The target is ADP-ribosyl-(dinitrogen reductase) hydrolase from Pseudomonadota.

Target sequence: MKNLITSQSVLDHIWEKHQLRRVDVEECFLNHFESKYIEDDRTKNKTNPPTYWFISENHQSVRLKVACVFKDGHVYLKTAYPPNEVELSIYNNSK

Starting nanobody, numbered sequentially along the chain: QVQLQESGGGLVQAGGSLRLSCAASRSIDNDLHMNWYRQPPGMQRELVATIISGDLTKYADSVKGRFTISRDRARNTVYLQMNSLKPEDTGVYYCNAKIFSPRLGRLVDYWGQGTQVTVSS

The predicted pose of the binder on its target:
């Protein structure tokens, strides 16, 4: 996924905390059928351009939250991790 | 804001090959998803293949190993190479683009008009 941009520090973080690799994130984008993104508009996490997140699965059916920024036709990875129940509820109830 | 136009459909005997083309009215190099769907007679539209920007691909199980999605960045065109065609591959084939809209905060679907593929036994 050439348009997926990530830093080594982001990759190291998701590996250290969650045992996730770039391929897990790419699989989440492939499996994201719903076209649904949620803006992270919390004051402490606000970015410009805005950070968006979604919930999908990797090819091992592990449920993952992916947070990213869309800029100039590129997708910048911010983080990925298994969502908690609050995040699942927010995602499932958003339209 | 993209117009999609499919071409390359037609009648082919079982075991034959076709290549479908989807021409986009603008650059699609960094669009999130480009997809092929098909609608068999009397059935609902189903996903056949997807390509994410950077050439990551996924296929429906029924077409794996027979169909290949690809893109020509210079021509703003997505292709579906269909080999070893079967009568069950008969249907209308649609090109689809999913493009992130910053205004709407979501992916927006754009559809072509479709091209008929008929596979005779």
């Amino acid at each position: 996924m050439k348009n997926l941009i990530t830093s080594q520090s982001v990759l190291d973080h998701i590996w250290e905390k969650h045992q996730l690799r770039r391929v897990d994130v790419e699989e989440c984008f492939l499996n994201h059928f719903e076209s649904k993104y949620i803006e992270d508009d919390r004051t402490k996490n606000k970015t410009n351009p805005p950070t968006y997140w979604f919930i999908s699965e990797n090819h091992q059916s592990v449920r993952l939250k992916v947070a990213c920024v869309f800029k100039d036709g590129h997708v910048y990875l911010k983080t990925a991790y298994p969502p908690n129940e609050v995040e699942l509820s927010i995602y499932n109830n958003s339209k | 804001q993209v117009q999609l136009q499919e071409s390359g459909g037609g009648l082919v005997q079982a075991g034959g090959s076709l290549r479908l083309s989807c021409a986009a009215s603008r650059s699609i190099d960094n669009d999130l998803h480009m997809n092929w769907y098909r609608q068999p007679p009397g059935m609902q539209r189903e996903l056949v293949a997807t390509i994410i920007s950077g050439d990551l691909t996924k296929y429906a199980d029924s077409v794996k190993g027979r169909f290949t999605i690809s893109r020509d960045r210079a021509r703003n065109t997505v292709y579906l190479q269909m080999n070893s065609l079967k009568p069950e591959d008969t249907g209308v084939y649609y090109c689809n683009a999913k493009i992130f809209s910053p205004r709407l905060g979501r992916l927006v679907d754009y559809w072509g008009q479709g091209t008929q593929v008929t596979v005779s036994s």

All structures and binding outcomes here come from computation, not measurement.

## Trial 1: Leu107

The starting nanobody is the first template, the best design so far. The swap p.Leu107Gln replaces a CDR3 leucine that rests against target Ser35 and Tyr37 and shares a backbone hydrogen bond with Ser35. Under this variant, predicted binding is essentially unaffected. Glutamine keeps both neighbours but loses the bond, suggesting some tolerance here. The template stays.

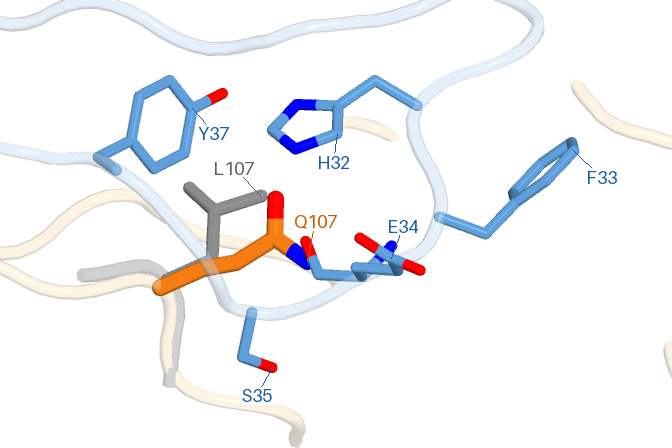
The p.Leu107Gln swap near target Ser35 and Tyr37, with the old side chain gray, the new one orange and target residues blue. The close-ups each come from a single predicted structure, whose polar contacts are dashed; some don't hold up in repeat predictions, and the text doesn't count them.

## Trial 2: Thr50

In CDR2, p.Thr50Pro replaces a threonine that grazes target Leu30. Against the template, the predicted advantage goes heavily to the template. The variant cannot be placed reliably. Proline lacks a backbone NH and may distort the strand supporting CDR2.

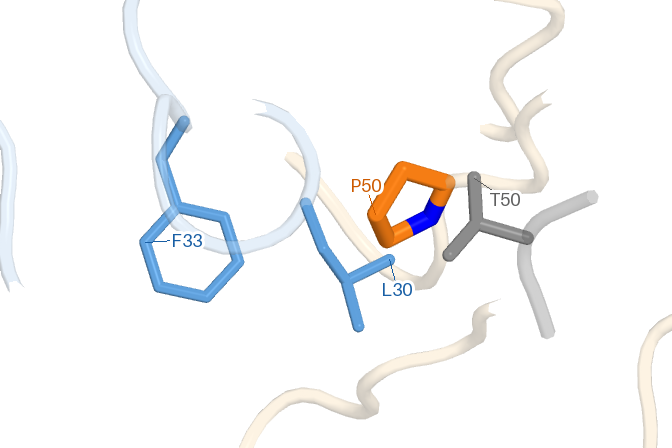
The p.Thr50Pro swap near target Leu30 and Phe33.

## Trial 3: Asn30

CDR1's Asn30 lies against target Gly73, and p.Asn30Lys makes it longer and positively charged. The predicted effect on binding is unfavorable. Lysine still meets Gly73 and binder Leu107 gains target Phe70, but binder His33 loses its hydrogen bond to the target's Phe29 backbone. That loss may be the cost.

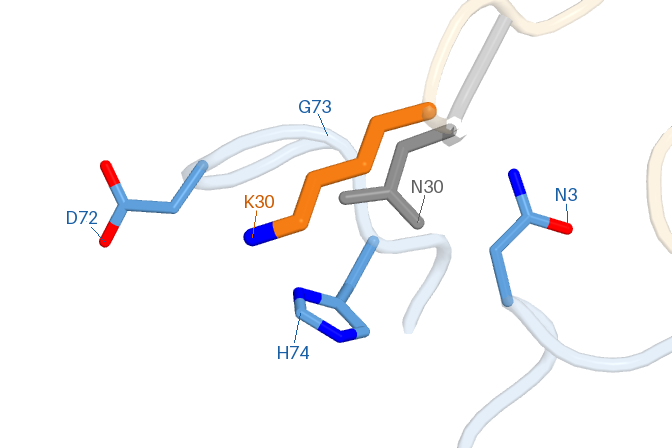
The p.Asn30Lys swap near target Asn3 and Gly73.

## Trial 4: Leu56

The swap p.Leu56Phe replaces a CDR2 leucine nestled against target Glu26 and Leu30. Under this variant, the modelled interaction is disfavored. Its placement is uncertain, perhaps because a rigid ring fits this helix surface less well than leucine.

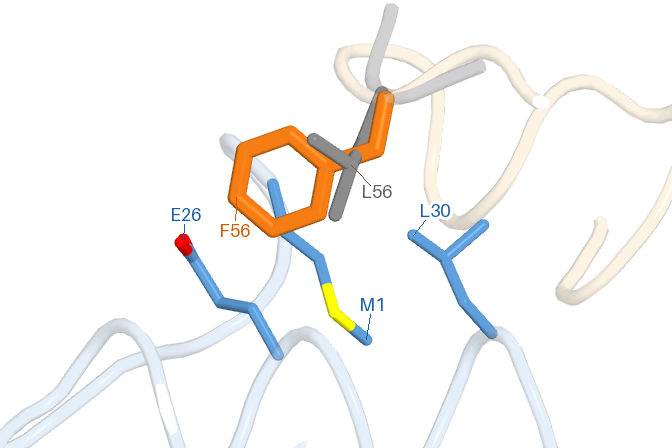
The p.Leu56Phe swap, overlaid on the template's pose, near target Glu26 and Leu30.

## Trial 5: Gly54 and Gly105

This trial pairs p.Gly54Tyr in CDR2 with p.Gly105Phe in CDR3. Gly54 brushes target Met1 and Lys2, while Gly105 brushes target Tyr37 and Tyr52. In predicted binding, the template has the advantage. No dependable arrangement emerges. Either ring could crowd the interface, or either loop could need glycine's flexibility.

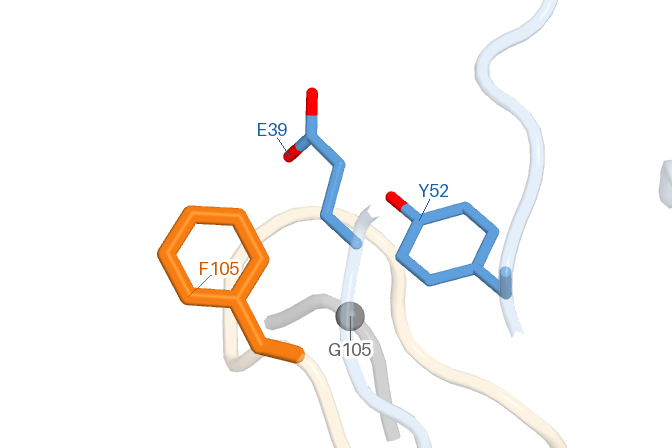
The p.Gly105Phe swap, overlaid on the template's pose, near target Glu39 and Tyr52.

## Trial 6: Ile52

CDR2's Ile52 sits against the target's hydrophobic Met1, Phe29 and Leu30, and p.Ile52Leu moves its branch point outward. The predicted effect on binding is favorable. Leucine touches the same residues, so the contacts alone do not explain the gain; its shape may simply fit better. This variant becomes the template.

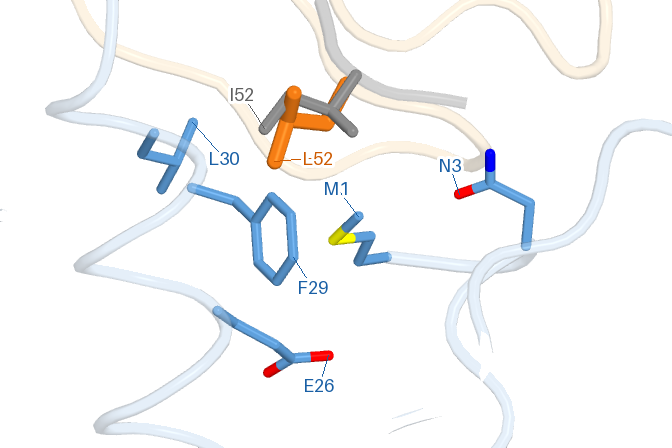
The p.Ile52Leu swap near target Met1, Phe29 and Leu30.

## Trial 7: Leu56

With Leu52 in place, binder Leu56 touches target Met1 and Glu26, and p.Leu56Phe is tried in this setting. Under the variant, the computed interaction is strongly disfavored. Again the binder finds no reliable position, which suggests the ring is a poor fit with either residue at binder position 52.

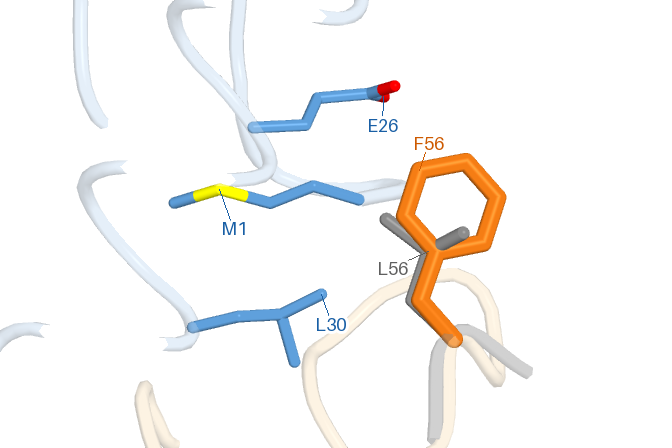
The p.Leu56Phe swap, overlaid on the template's pose, near target Met1, Glu26 and Leu30.

## Trial 8: Arg106

In CDR3, p.Arg106Ile replaces an arginine in marginal contact with target Ser35. The predicted comparison goes to the template. Isoleucine only skims target Tyr52, and binder Phe100 loses target Tyr37. A branched residue here may shift the loop enough to loosen that aromatic contact.

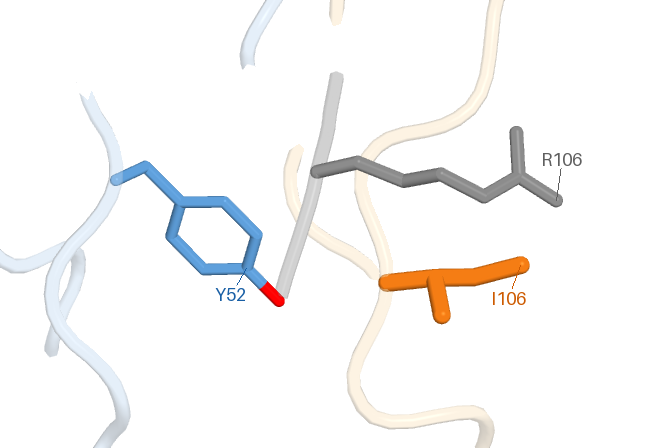
The p.Arg106Ile swap near target Tyr52, with the old binder overlaid on the new pose.

## Trial 9: His33

CDR1's His33 hydrogen-bonds to the target's Phe29 backbone and leans on target Phe33. The swap is p.His33Tyr, and its predicted effect on binding is favorable. Tyrosine keeps both interactions and adds packing against Phe29, probably because its larger ring covers more of this hydrophobic patch.

Elsewhere, binder Asp29 gains a backbone hydrogen bond to target Asn3, Ser53 meets target Met1, and Asp55 bonds to the Met1 backbone, while Thr50 leaves target Phe33. The variant becomes the template.

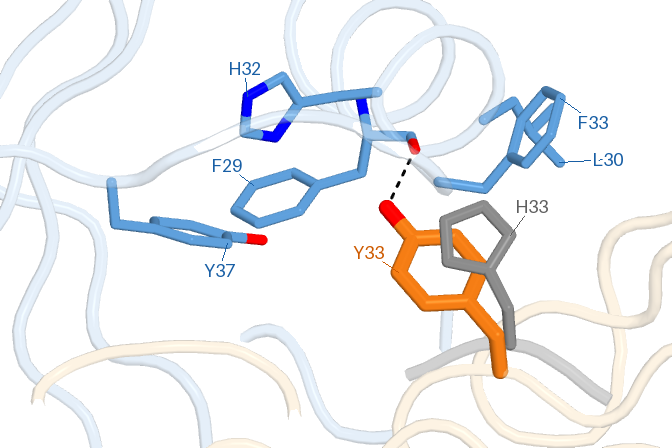
The p.His33Tyr swap near target Phe29 and Phe33.

## Trial 10: Asp55 and Leu56

CDR2 receives p.Asp55Leu and p.Leu56Met. Asp55 lies against target Met1 and Lys2 and hydrogen-bonds to their backbone; Leu56 touches target Met1, Glu26 and Leu30. Under this variant, the predicted interaction is strongly disfavored.

Leu55 keeps only its packing with Lys2, Met56 loses Met1, and binder Asp29 loses its bond to target Asn3. Leucine's side chain cannot accept hydrogen bonds, which may release the target's N-terminus, though neither swap is isolated.

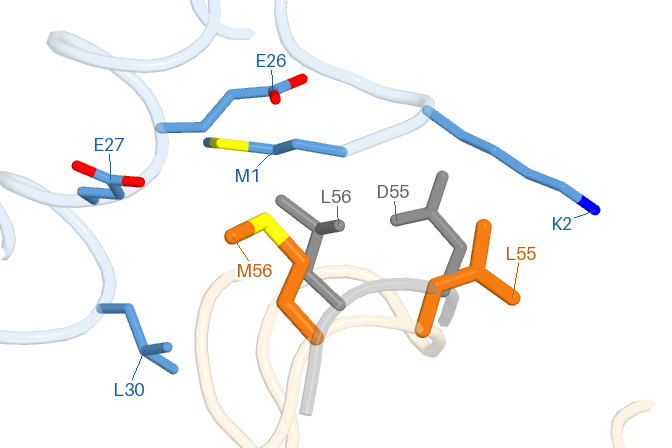
The p.Asp55Leu and p.Leu56Met swaps near target Met1, Lys2, Glu26 and Leu30.

## Trial 11: Leu107

Binder Leu107 now rests on target Tyr37, and p.Leu107Phe makes it aromatic. Between variant and template, the predicted advantage lies with the template. The ring adds target Ser35 and Phe70, and binder Leu32 reaches target Phe29. However, the Asp29 bond to target Asn3 disappears, as do Ser53's contact and Asp55's hydrogen bond with target Met1. Extra bulk may tilt the binder away from the target's N-terminus.

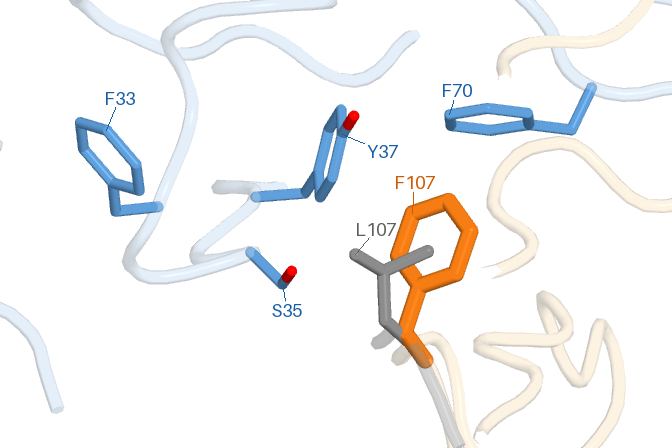
The p.Leu107Phe swap near target Ser35, Tyr37 and Phe70.

## Trial 12: Asp31 and Leu107

Here p.Asp31Ala accompanies p.Leu107Met. CDR1's Asp31 has no consistent partner, and Leu107 touches target Tyr37. The computed effect on binding is favorable.

Ala31 grazes target Asn3, and Met107 contacts target Ser35 and Tyr37. Binder Leu32 gains target Phe29, while Asn30 slips off target Gly73. Flexible methionine may fit without displacing other contacts, or removing an unpartnered charge may help; the credit cannot be divided. Both swaps enter the template.

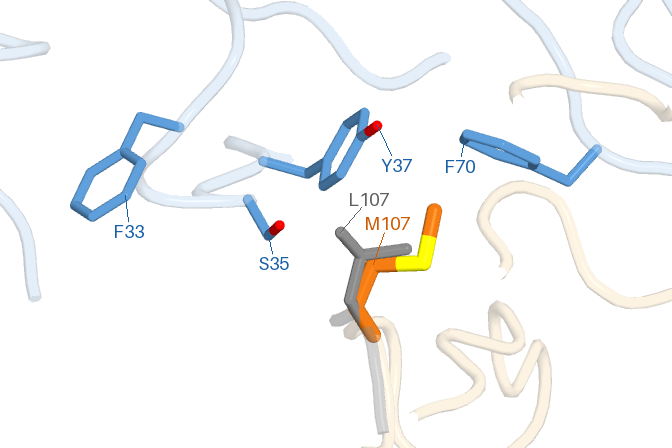
The p.Leu107Met swap near target Ser35 and Tyr37.

## Trial 13: Leu56 and Phe100

This trial combines p.Leu56Glu with p.Phe100Thr. Leu56 contacts target Met1, Glu26 and Leu30, while CDR3's Phe100 sits among target Tyr37, Tyr52 and Phe70. Under the variant, the modelled interaction is heavily disfavored. The complex is too uncertain to read. Glutamate may repel Glu26, and threonine is probably too small for the aromatic cluster; either could be responsible.

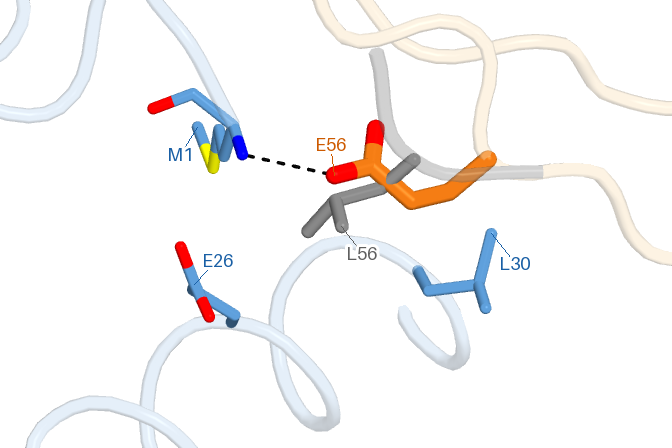
The p.Leu56Glu swap near target Met1, Glu26 and Leu30.

## Trial 14: Phe100

On its own, p.Phe100Leu replaces the ring that meets target Tyr37, Tyr52 and Phe70. The template holds a large predicted advantage. Leucine reaches only Phe70. Binder Tyr33 gains contact with target Phe33, but Ser53 and Asp55 lose part of their hold on the target's N-terminus. Hydrophobicity alone seems insufficient here: the cluster appears to need a broad ring.

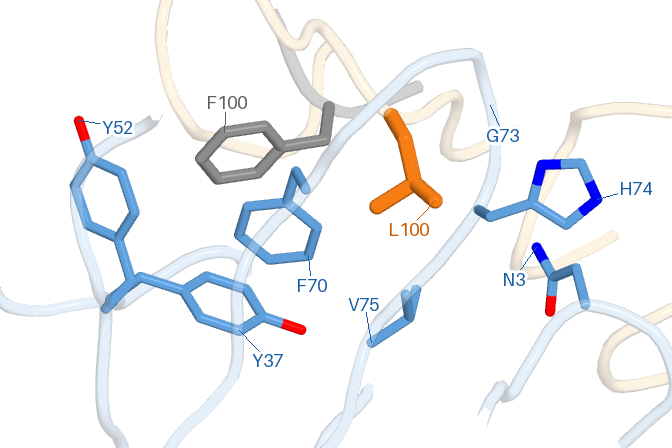
The p.Phe100Leu swap near target Tyr37, Tyr52 and Phe70.

## Trial 15: Ser53 and Met107

The swaps are p.Ser53Thr and p.Met107Pro. CDR2's Ser53 touches target Met1 and Asn3, hydrogen-bonding to Asn3 and to the backbone of Lys2 and Asn3. Met107 lies against target Ser35 and Tyr37. The predicted effect is very unfavorable, and no trustworthy placement results. Threonine's extra methyl may crowd a tight site, or proline may bend CDR3.

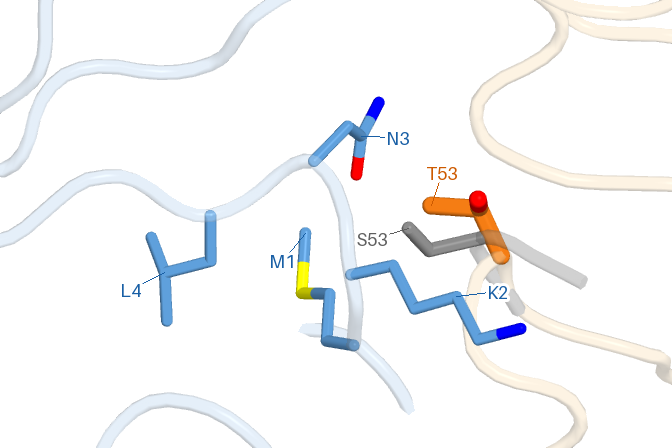
The p.Ser53Thr swap near target Met1, Lys2 and Asn3.

## Trial 16: Asn30 and Ser53

Next come p.Asn30Leu and p.Ser53Arg. Asn30 now only brushes target Gly73, while Ser53 bonds to target Lys2 and Asn3. Under this variant, the predicted interaction is strongly disfavored.

Leu30 finds no lasting partner. Arg53 touches Asn3 but bonds to the Gly73 backbone instead, and binder Asp55 loses its bonds to target Met1 and Lys2. Arginine may be too long to preserve this network.

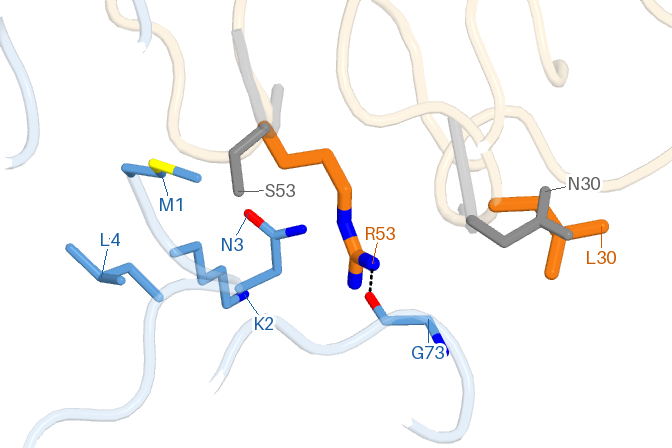
The p.Asn30Leu and p.Ser53Arg swaps near target Lys2, Asn3 and Gly73.

## Trial 17: Ser53

Now p.Ser53Arg alone replaces the serine that holds the target's N-terminal residues. The predicted advantage goes to the template by a wide margin, and the variant has no well-defined position. Arginine therefore suffices for a large modelled loss, supporting the idea that this site needs a small residue.

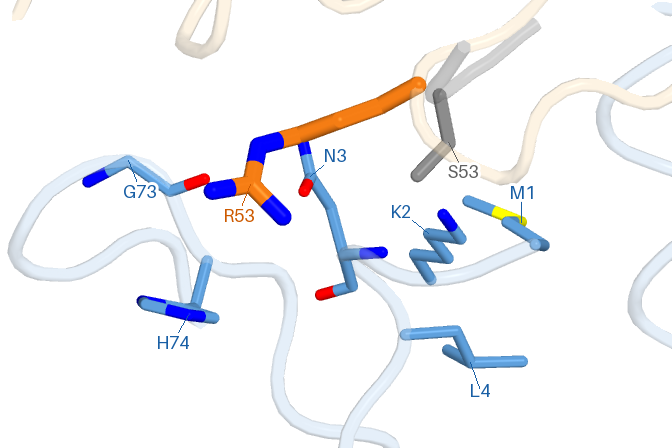
The p.Ser53Arg swap, overlaid on the template's pose, near target Met1, Lys2 and Asn3.

## Trial 18: Tyr33 and Lys98

This trial joins p.Tyr33Lys with p.Lys98Asn. Tyr33 covers target Phe29 and bonds to its backbone, while CDR3's Lys98 grazes target Ser35. The predicted effect on binding is unfavorable. Lys33 bonds to the backbone of target Phe29 and His32, and Asn98 bonds to Ser35, but the packing against Phe29 is gone. The new bonds may not repay the lost ring, although the swaps are not separated.

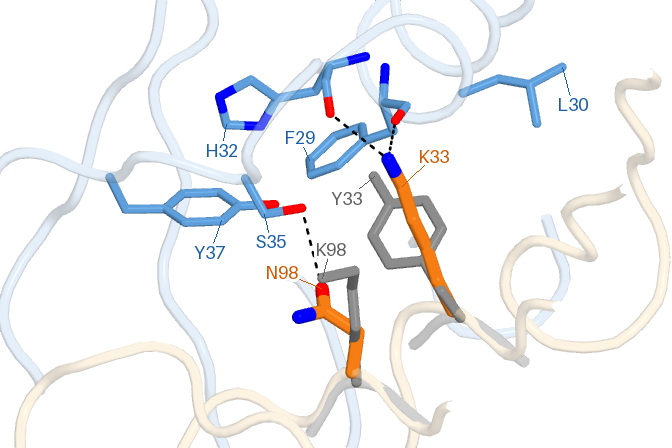
The p.Tyr33Lys and p.Lys98Asn swaps near target Phe29, His32 and Ser35.

## What the target wants

The best design is the template from trial 12, carrying p.Asp31Ala, p.His33Tyr, p.Ile52Leu and p.Leu107Met. Its interface is modelled with confidence, and its predicted binding is far better than the starting nanobody's.

Final sequence: QVQLQESGGGLVQAGGSLRLSCAASRSIDNALYMNWYRQPPGMQRELVATILSGDLTKYADSVKGRFTISRDRARNTVYLQMNSLKPEDTGVYYCNAKIFSPRLGRMVDYWGQGTQVTVSS

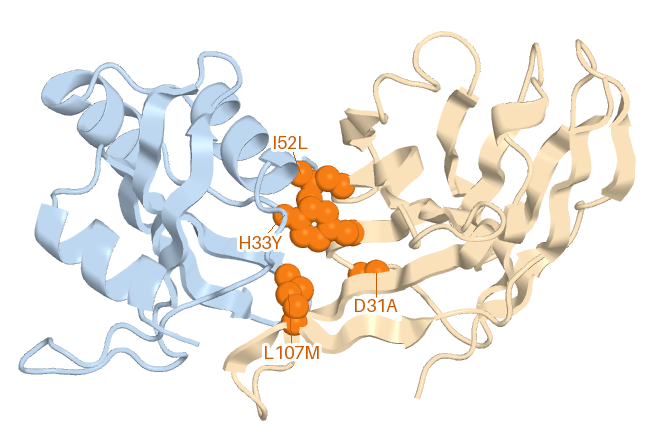
The final complex, with the target pale blue, the binder pale orange and side chains that differ from the start as orange spheres.

Against the target's Met1, Glu26, Phe29 and Leu30, the predictions favor hydrophobic side chains of matching shape: binder Leu32, Leu52 and Leu56, with Tyr33 supplying both a ring and a hydrogen bond. Binder Lys58 borders this patch, touching target Leu30 and bonding to target Asn31.

At the target's N-terminus, they favor small polar residues, with binder Ser53 and Asp55 bonding to the exposed backbone and Asp29 to target Asn3. The target's Tyr37, Tyr52 and Phe70 appear to need an aromatic ring at binder position 100. Nearby, Met107 is favored in company with Ala31.

The predictions argue against phenylalanine at binder positions 56 and 107, arginine at 53, leucine at 100, proline at 50, lysine at 30 and isoleucine at 106. They also discourage replacing both Gly54 and Gly105 with rings. Added contacts tend not to pay when they cost the binder its hold on the target's N-terminus or Phe29.